The target is a DUF951 domain-containing protein from Bacillales: MTIPFQLGDTVQLKKPHACGANEWVVIRMGMDIRVKCARCGHSVLIPRSRFERLVRKVLARPETGGTTT

The starting binder is an antibody Fv: VH: QVQLVQSGAEVKKPGASVKVSCRASGYTFEDDEVSWVRQAPGQGLEWMGWIVPNVGKTDYSQKLQGRVTMTTDTSTNTVYMELRTLQSDDTAVYYCARKTYEDDPYGGSKEKEVWGQGTTVTVSS VL: DVVMTQSPLSLPVTLGQPASISCRSSQSLLRDDGTTGLNWFQQGPGQSPRRLIYKASNRESGVPDRFSGSGSGTDFTLKISRVEAEDVGVYYCMQEKHSPRTFGGGTKVEIK

Predicted structure:
Amino acid sequence: MTIPFQLGDTVQLKKPHACGANEWVVIRMGMDIRVKCARCGHSVLIPRSRFERLVRKVLARPETGGTTT
Amino acid sequence: QVQLVQSGAEVKKPGASVKVSCRASGYTFEDDEVSWVRQAPGQGLEWMGWIVPNVGKTDYSQKLQGRVTMTTDTSTNTVYMELRTLQSDDTAVYYCARKTYEDDPYGGSKEKEVWGQGTTVTVSS
Amino acid sequence: DVVMTQSPLSLPVTLGQPASISCRSSQSLLRDDGTTGLNWFQQGPGQSPRRLIYKASNRESGVPDRFSGSGSGTDFTLKISRVEAEDVGVYYCMQEKHSPRTFGGGTKVEIK
Repeated sequence: MTIPFQLGDTVQLKKPHACGANEWVVIRMGMDIRVKCARCGHSVLIPRSRFERLVRKVLARPETGGTTT
Repeated sequence: QVQLVQSGAEVKKPGASVKVSCRASGYTFEDDEVSWVRQAPGQGLEWMGWIVPNVGKTDYSQKLQGRVTMTTDTSTNTVYMELRTLQSDDTAVYYCARKTYEDDPYGGSKEKEVWGQGTTVTVSS
Repeated sequence: DVVMTQSPLSLPVTLGQPASISCRSSQSLLRDDGTTGLNWFQQGPGQSPRRLIYKASNRESGVPDRFSGSGSGTDFTLKISRVEAEDVGVYYCMQEKHSPRTFGGGTKVEIK
């Protein structure tokens, strides 16, 4: 049904335009998902069900990273 | 309220490195952004980069790419900015700033931003 | 890099009178979600910068309502409806739609 994603993933969204880039880092998980544009740093909070429909693919998953929630 | 306390002034020679700390006291959030901004004497502000401490993701100004590293110690709520291969034109006050979100996905965005007191770095021969 | 041009560079004002600062960007700051990546900062003498306005027109918590931001696309204005003594300092606009984030050159507000 939906593409799996997790904290720290860089995802591509269906129509995700802040600065023209389409690389979004998942920086908060929960009932709402916060993503941050990897290029300009713009941050958007999206309801989880809507975000699940917007994910086109996972571009990168960090091998190691900061502390998760 | 969160407060940001930065490490003390530094005097360095060209070619050295400096590592400035920025410790948050008070409540912080997992999706906070910390940015670094510097200000040369008598000059305006220059953005250096941002880090999301709890994920470790960074973005650096291309001008500084290769010379700057931002890291975090989440156990102490501290962010570090290290600038390598210092030159005289790196003399500046270095500020950290922390952005916190209080928004609603259905409503308007609400943000809060606090700044550290600044750290003077002097690079002289 | 996106160039942010402020005018005037120096703004002598009379206490109790309005003041207006202009900021123009070399590229549009409007994002596809309708938000605008334009902030305003104030830096008092010897002090750290403080954000006044974010997303062009949203006032930061704790900022007096005599400060307001307006504008769209590439042209932006910060207004102070009645200047008070504590308003002296340098005001900067900053864009955060394009990487790297860039500041304007500053506008020094001083009481004449």

Residues are numbered sequentially along each chain, not by an antibody scheme. The target's strands present three basic residues, Arg28, Arg34 and Lys36, beside the hydrophobic Val25 and Ile27. The heavy chain covers this face, while the light chain meets target His42 and the loops around Ala18 and Arg39. Every structure and binding outcome here comes from a computational model, and none is measured. Each variant is built on and compared with the best design so far, the template.

With heavy Trp50Asp, heavy Asp103Glu and light Arg31Tyr, predicted affinity falls sharply. In the template, heavy Trp50 lies against target Lys36, Ala38 and Gly41, heavy Asp103 forms a salt bridge with target Arg34, and light Arg31 hydrogen-bonds to target His42. The variant cannot be placed reliably on the target, and no single change can be blamed.

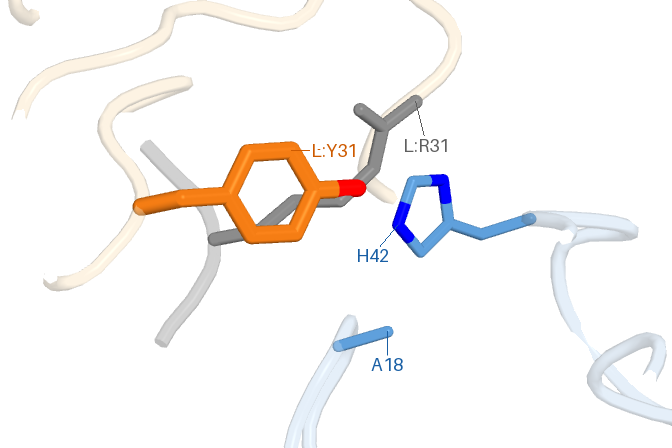
Light Arg31Tyr is overlaid on the template's pose, with the old side chain gray, the new one orange, and target Ala18 and His42 blue. The close-ups each come from a single predicted structure, whose polar contacts are dashed; the text follows the consensus of the predictions, so the two can differ.

Heavy Lys57Val is likely to benefit binding. Both side chains rest on target Val25 from CDR-H2, but valine plausibly suits that hydrophobic spot better, and it removes a positive charge facing a basic target. This variant becomes the template.

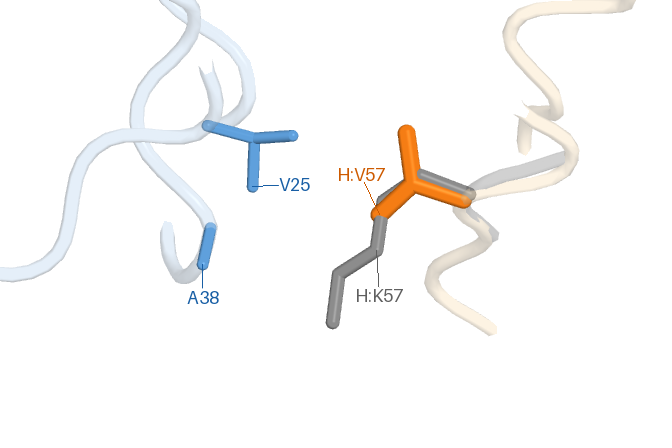
Heavy Lys57Val is shown with target Val25 and Ala38.

Making light Asp33Glu would probably compromise binding. This CDR-L1 residue keeps its hydrogen bond to target His42 and now also leans against that residue, while heavy Tyr101 gains a hydrogen bond to target Ser43. These contacts do not explain the decline, and the aspartate stays.

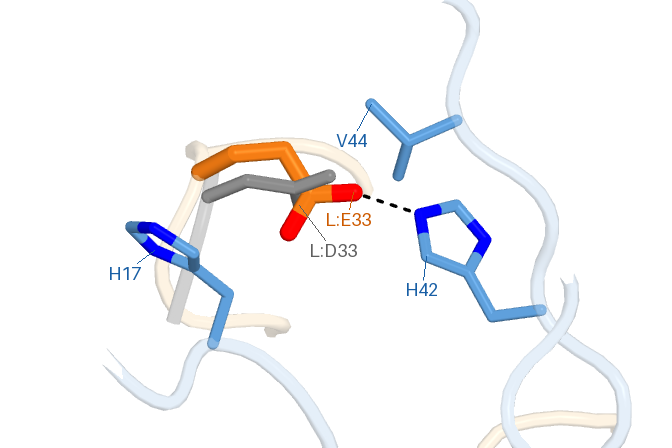
Light Asp33Glu is shown with target His17, His42 and Val44.

Relative to the template, light Thr35Phe probably binds much worse. The CDR-L1 threonine only grazes target His42, and phenylalanine finds no lasting contact. The large ring may disturb the loop, though the contacts alone give no clear cause.

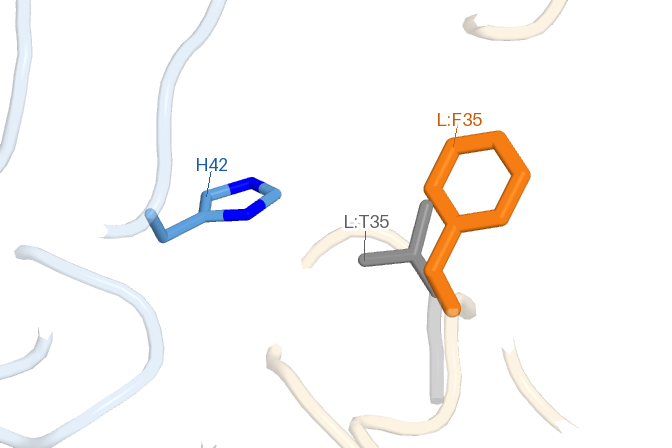
Light Thr35Phe is shown with target His42.

The variant with heavy Glu33Ile and light Lys97Arg is predicted to bind far worse. Heavy Glu33 in CDR-H1 normally pairs with target Lys36, whereas light Lys97 in CDR-L3 just brushes target Ala18, Cys19 and Cys40. Isoleucine cannot form a salt bridge, which makes it the natural suspect, but the changes come together and yield no dependable pose.

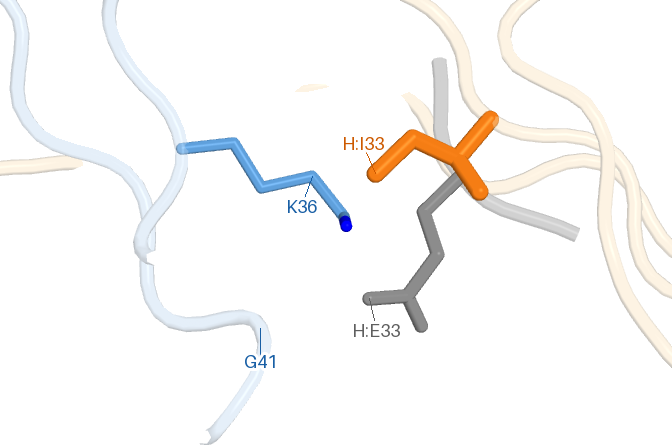
Heavy Glu33Ile is shown with target Lys36 and Gly41.

According to the model, combining heavy Asp103Gly, heavy Lys112Met and light Arg31Gln probably impairs recognition severely. The changes remove an acid paired with target Arg34 and an arginine resting on target Ala18 and His42. Heavy Lys112 has no stable contact to lose. Where the new side chains would sit is uncertain.

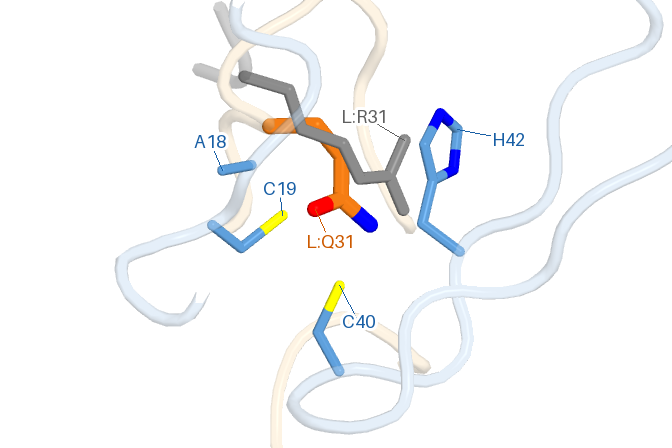
Light Arg31Gln is shown with target Ala18, Cys19, Cys40 and His42.

With heavy Val57Ala, heavy Asp103Val and light Asp32Ser, computed affinity drops steeply. Heavy Ala57 still touches target Val25, and light Ser32 still touches target Ala18. The clearest loss is in CDR-H3, where heavy Val103 gives up the salt bridge to target Arg34. That may outweigh a new contact between heavy Trp50 and target Ala38, although the other changes could contribute.

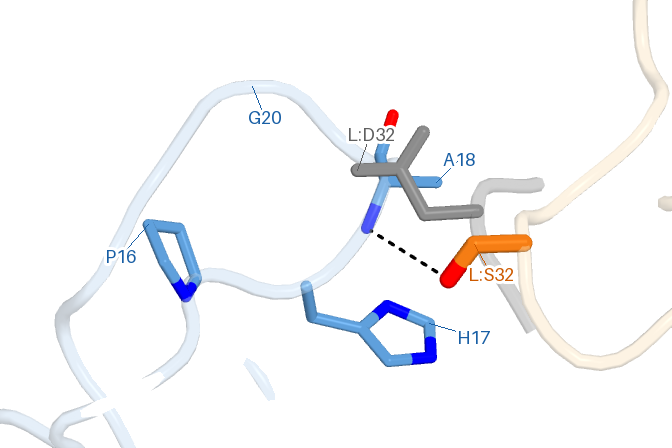
Light Asp32Ser is shown with target Pro16, His17, Ala18 and Gly20.

Together, heavy Trp50Leu, heavy Val55Ala and light Ser99Asp are likely to be very detrimental to binding. Both heavy changes shrink hydrophobic side chains in CDR-H2: the tryptophan over target Lys36 and Gly41, and the valine over target Leu7, Gly8 and Ile27. Light Ser99 only skims target Arg39. Lost packing is a reasonable guess, with no trustworthy pose to confirm it.

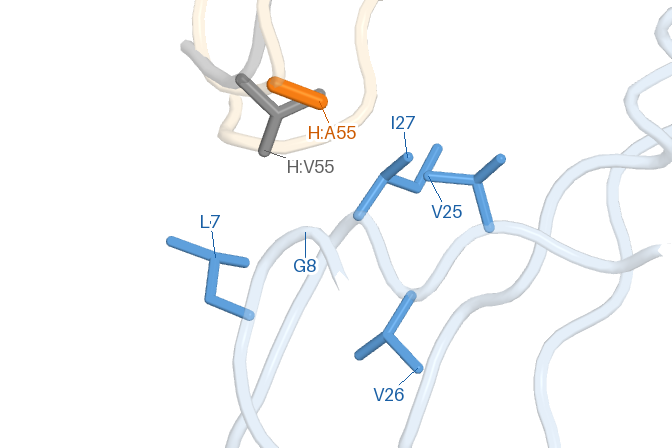
Heavy Val55Ala is overlaid on the template's pose, with target Leu7, Gly8, Val25, Val26 and Ile27.

If light Arg31Gln and light Ser99Gly were made, binding would probably suffer greatly. Glutamine keeps the hydrogen bond and packing at target His42 but loses arginine's contact with target Ala18. Glycine, like serine, stays at the fringe of target Arg39. The shorter reach of glutamine or a more flexible CDR-L3 could be responsible.

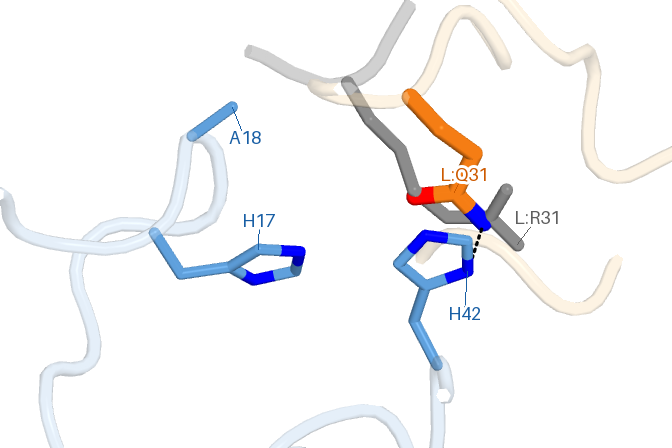
Light Arg31Gln is shown with target His17, Ala18 and His42.

Compared with the template, heavy Val52His is expected to bind much worse. Histidine retains valine's contacts with target Ile27 and Lys36 and adds a hydrogen bond to the lysine, but heavy Glu33 stops packing against that same lysine. A larger, polar ring seems to crowd a spot that fits a compact hydrophobic residue.

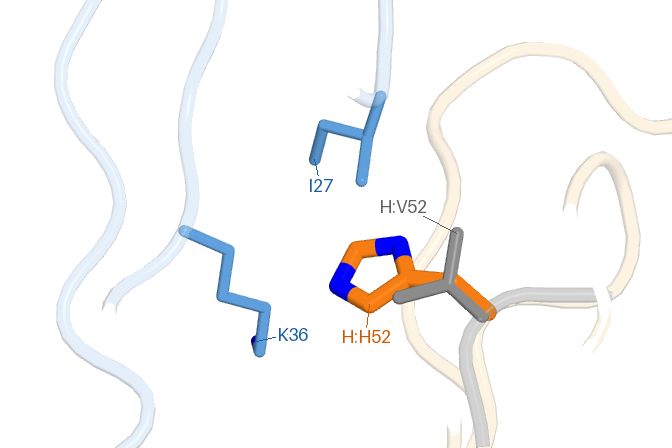
Heavy Val52His is shown with target Ile27 and Lys36.

The variant with heavy Tyr106Ser and heavy Ser109Glu, both in CDR-H3, is predicted to bind better. Neither residue at heavy 106 holds a steady contact in this comparison. At heavy 109, a serine that hardly reaches target Arg34 becomes a glutamate that forms a salt bridge with it and lies against target Leu45. The charge pair is a plausible explanation, though it is not tested alone. Both changes enter the template.

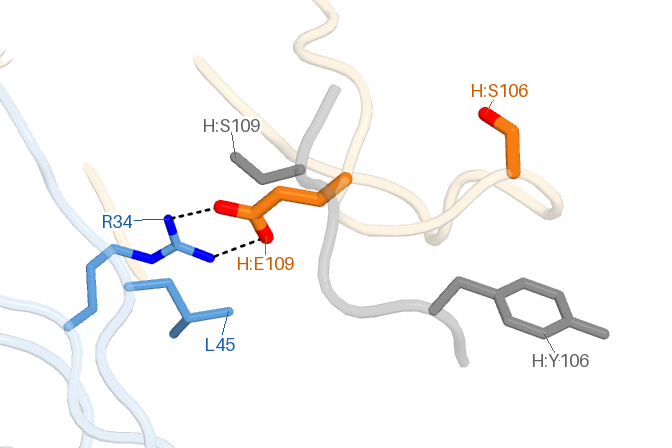
Heavy Ser109Glu and Tyr106Ser are shown with target Arg34 and Leu45.

In the model, heavy Asp31Glu, heavy Asp59Ala and light Glu96Val together probably enhance recognition. Heavy Glu31 still rests on target Arg28 but lacks aspartate's salt bridges to target Arg28 and Arg34. The other two changes replace acids with nonpolar residues: heavy 59 shifts its faint contact from target Arg39 to Ala38, and light 96 stays just within reach of target Cys40.

Nearby, heavy Trp50 settles onto target Ala38 and light Ser99 onto target Arg39, while heavy Glu109 leaves target Leu45 and light Asp32 loses a backbone hydrogen bond to target Ala18. This mixed exchange does not clearly explain the gain. All three changes are carried forward.

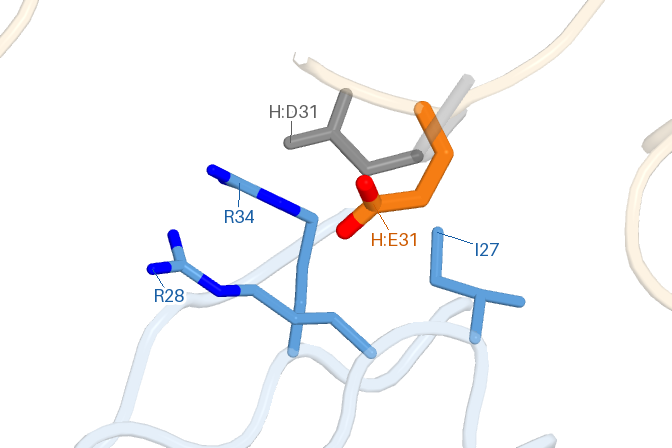
Heavy Asp31Glu is shown with target Ile27, Arg28 and Arg34.

With heavy Val57Trp, modelled affinity falls. Tryptophan spreads beyond target Val25 onto Ile27, Lys36, Cys37 and Ala38, and heavy Trp50 trades target Ala38 for Cys40. The two bulky rings may compete for the same surface, so wider coverage need not mean a better fit.

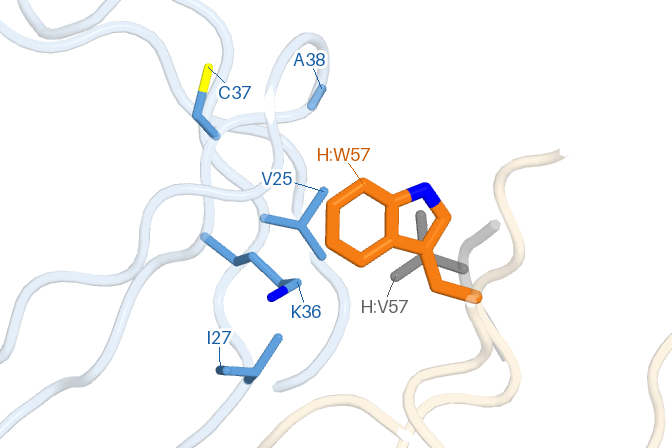
Heavy Val57Trp is shown with target Val25, Ile27, Lys36, Cys37 and Ala38.

Heavy Gly56Gln with heavy Tyr101Ile is likely to harm binding. Unlike glycine, the glutamine reaches Thr67 and Thr68 in the target's tail, and isoleucine keeps tyrosine's contact with target Arg34. Heavy Glu31 picks up target Ile27, and heavy Asp103 pairs with target Arg28. However, heavy Asp32 loses its packing on target Ile27, its salt bridge to Lys36 and its hydrogen bond to Ser43. Those central contacts may be worth more than the new ones.

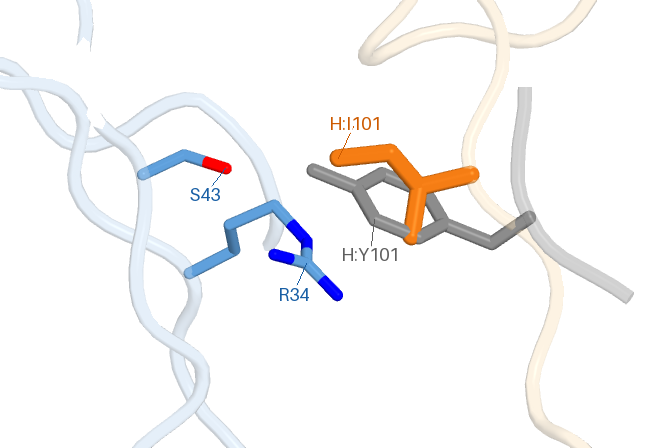
Heavy Tyr101Ile is shown with target Arg34 and Ser43.

Introducing heavy Asp32Gly and heavy Glu109Met would probably weaken binding greatly. Glycine keeps none of aspartate's contacts with target Ile27, Lys36 and Ser43. Methionine swaps the salt bridge to target Arg34 for packing on target Leu45. Losing both charge pairs appears to cost more than that packing and a new hydrogen bond from heavy Tyr101 to target Ser43 can repay.

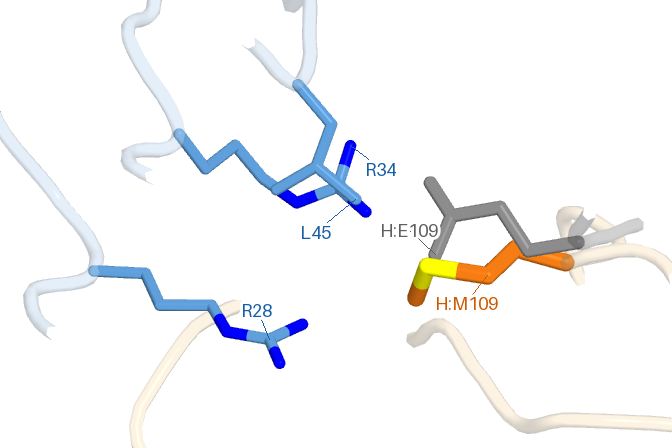
Heavy Glu109Met is shown with target Arg28, Arg34 and Leu45.

Relative to the template, heavy Glu31Asp probably binds about the same. The restored aspartate loses glutamate's contact with target Arg28 and does not recover its original salt bridges. This suggests that the earlier gain owes more to heavy Asp59Ala, light Glu96Val or both. The template keeps the glutamate.

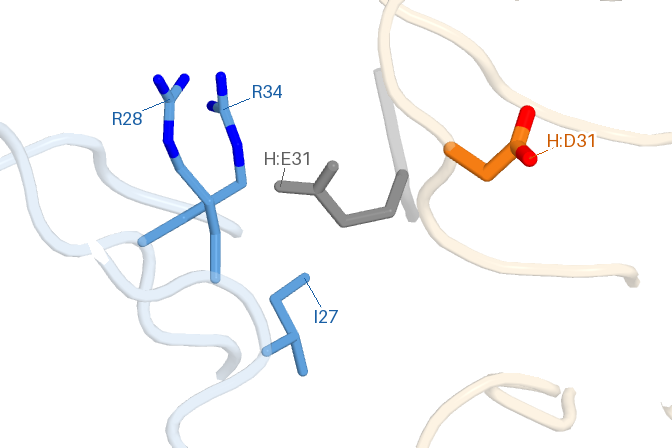
Heavy Glu31Asp is shown with target Ile27, Arg28 and Arg34.

The variant with heavy Trp50Ser, heavy Tyr101Glu and light Arg31Gln is predicted to bind far worse. It removes the tryptophan covering target Lys36, Ala38 and Gly41, the tyrosine against target Arg34, and the arginine at target Ala18 and His42. An added acid near target Arg34 apparently cannot compensate, although no reliable pose is available to show why.

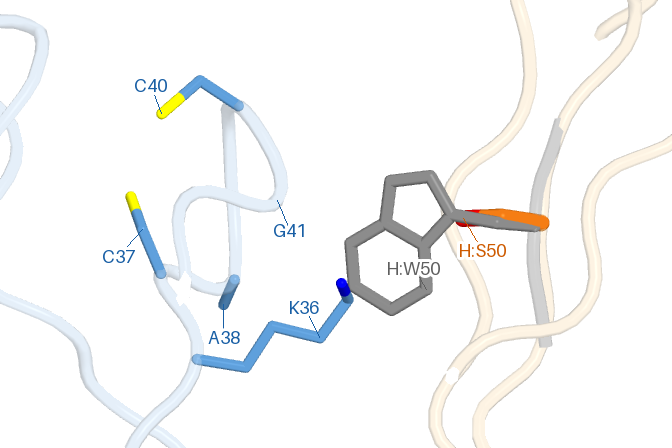
Heavy Trp50Ser is overlaid on the template's pose, with target Lys36, Cys37, Ala38, Cys40 and Gly41.

The best design overall carries heavy Asp31Glu, Lys57Val, Asp59Ala, Tyr106Ser and Ser109Glu, plus light Glu96Val. It has a confidently modelled interface and is predicted to bind far better than the starting Fv.

Its sequence is: VH: QVQLVQSGAEVKKPGASVKVSCRASGYTFEEDEVSWVRQAPGQGLEWMGWIVPNVGVTAYSQKLQGRVTMTTDTSTNTVYMELRTLQSDDTAVYYCARKTYEDDPSGGEKEKEVWGQGTTVTVSS VL: DVVMTQSPLSLPVTLGQPASISCRSSQSLLRDDGTTGLNWFQQGPGQSPRRLIYKASNRESGVPDRFSGSGSGTDFTLKISRVEAEDVGVYYCMQVKHSPRTFGGGTKVEIK

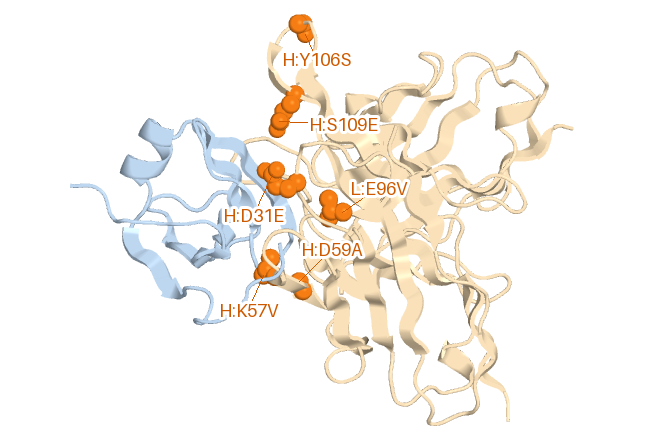
The final complex is shown with the target pale blue, the binder pale orange and the side chains that differ from the start as orange spheres.

The predictions favor a binder that meets this target's basic face with well-placed acids: heavy Asp32 and Glu33 at target Lys36, heavy Glu109 at target Arg34, and the untested heavy Glu30 at target Arg28 and Arg34. Heavy Asp103 also seems worth keeping, though it is only ever changed alongside other residues. Not every position needs a particular acid, since heavy 31 accepts either one, and heavy 59 and light 96 do well together as small nonpolar residues.

Around those charges, the predictions favor compact valines at heavy 52, 55 and 57 over the patch formed by target Val25 and Ile27, with aromatic rings retained at heavy 50 and 101. On the light chain, they favor Arg31 and the short Asp33 at target His42. The case for heavy Trp50, Val55 and Tyr101 and for light Arg31 rests on combined changes.

What to avoid is added bulk at heavy 52, heavy 57 or light 35, and the removal of acids paired with target Lys36 or Arg34 in the final interface. New contacts appear to be a poor trade when they displace the residues already gathered around target Lys36.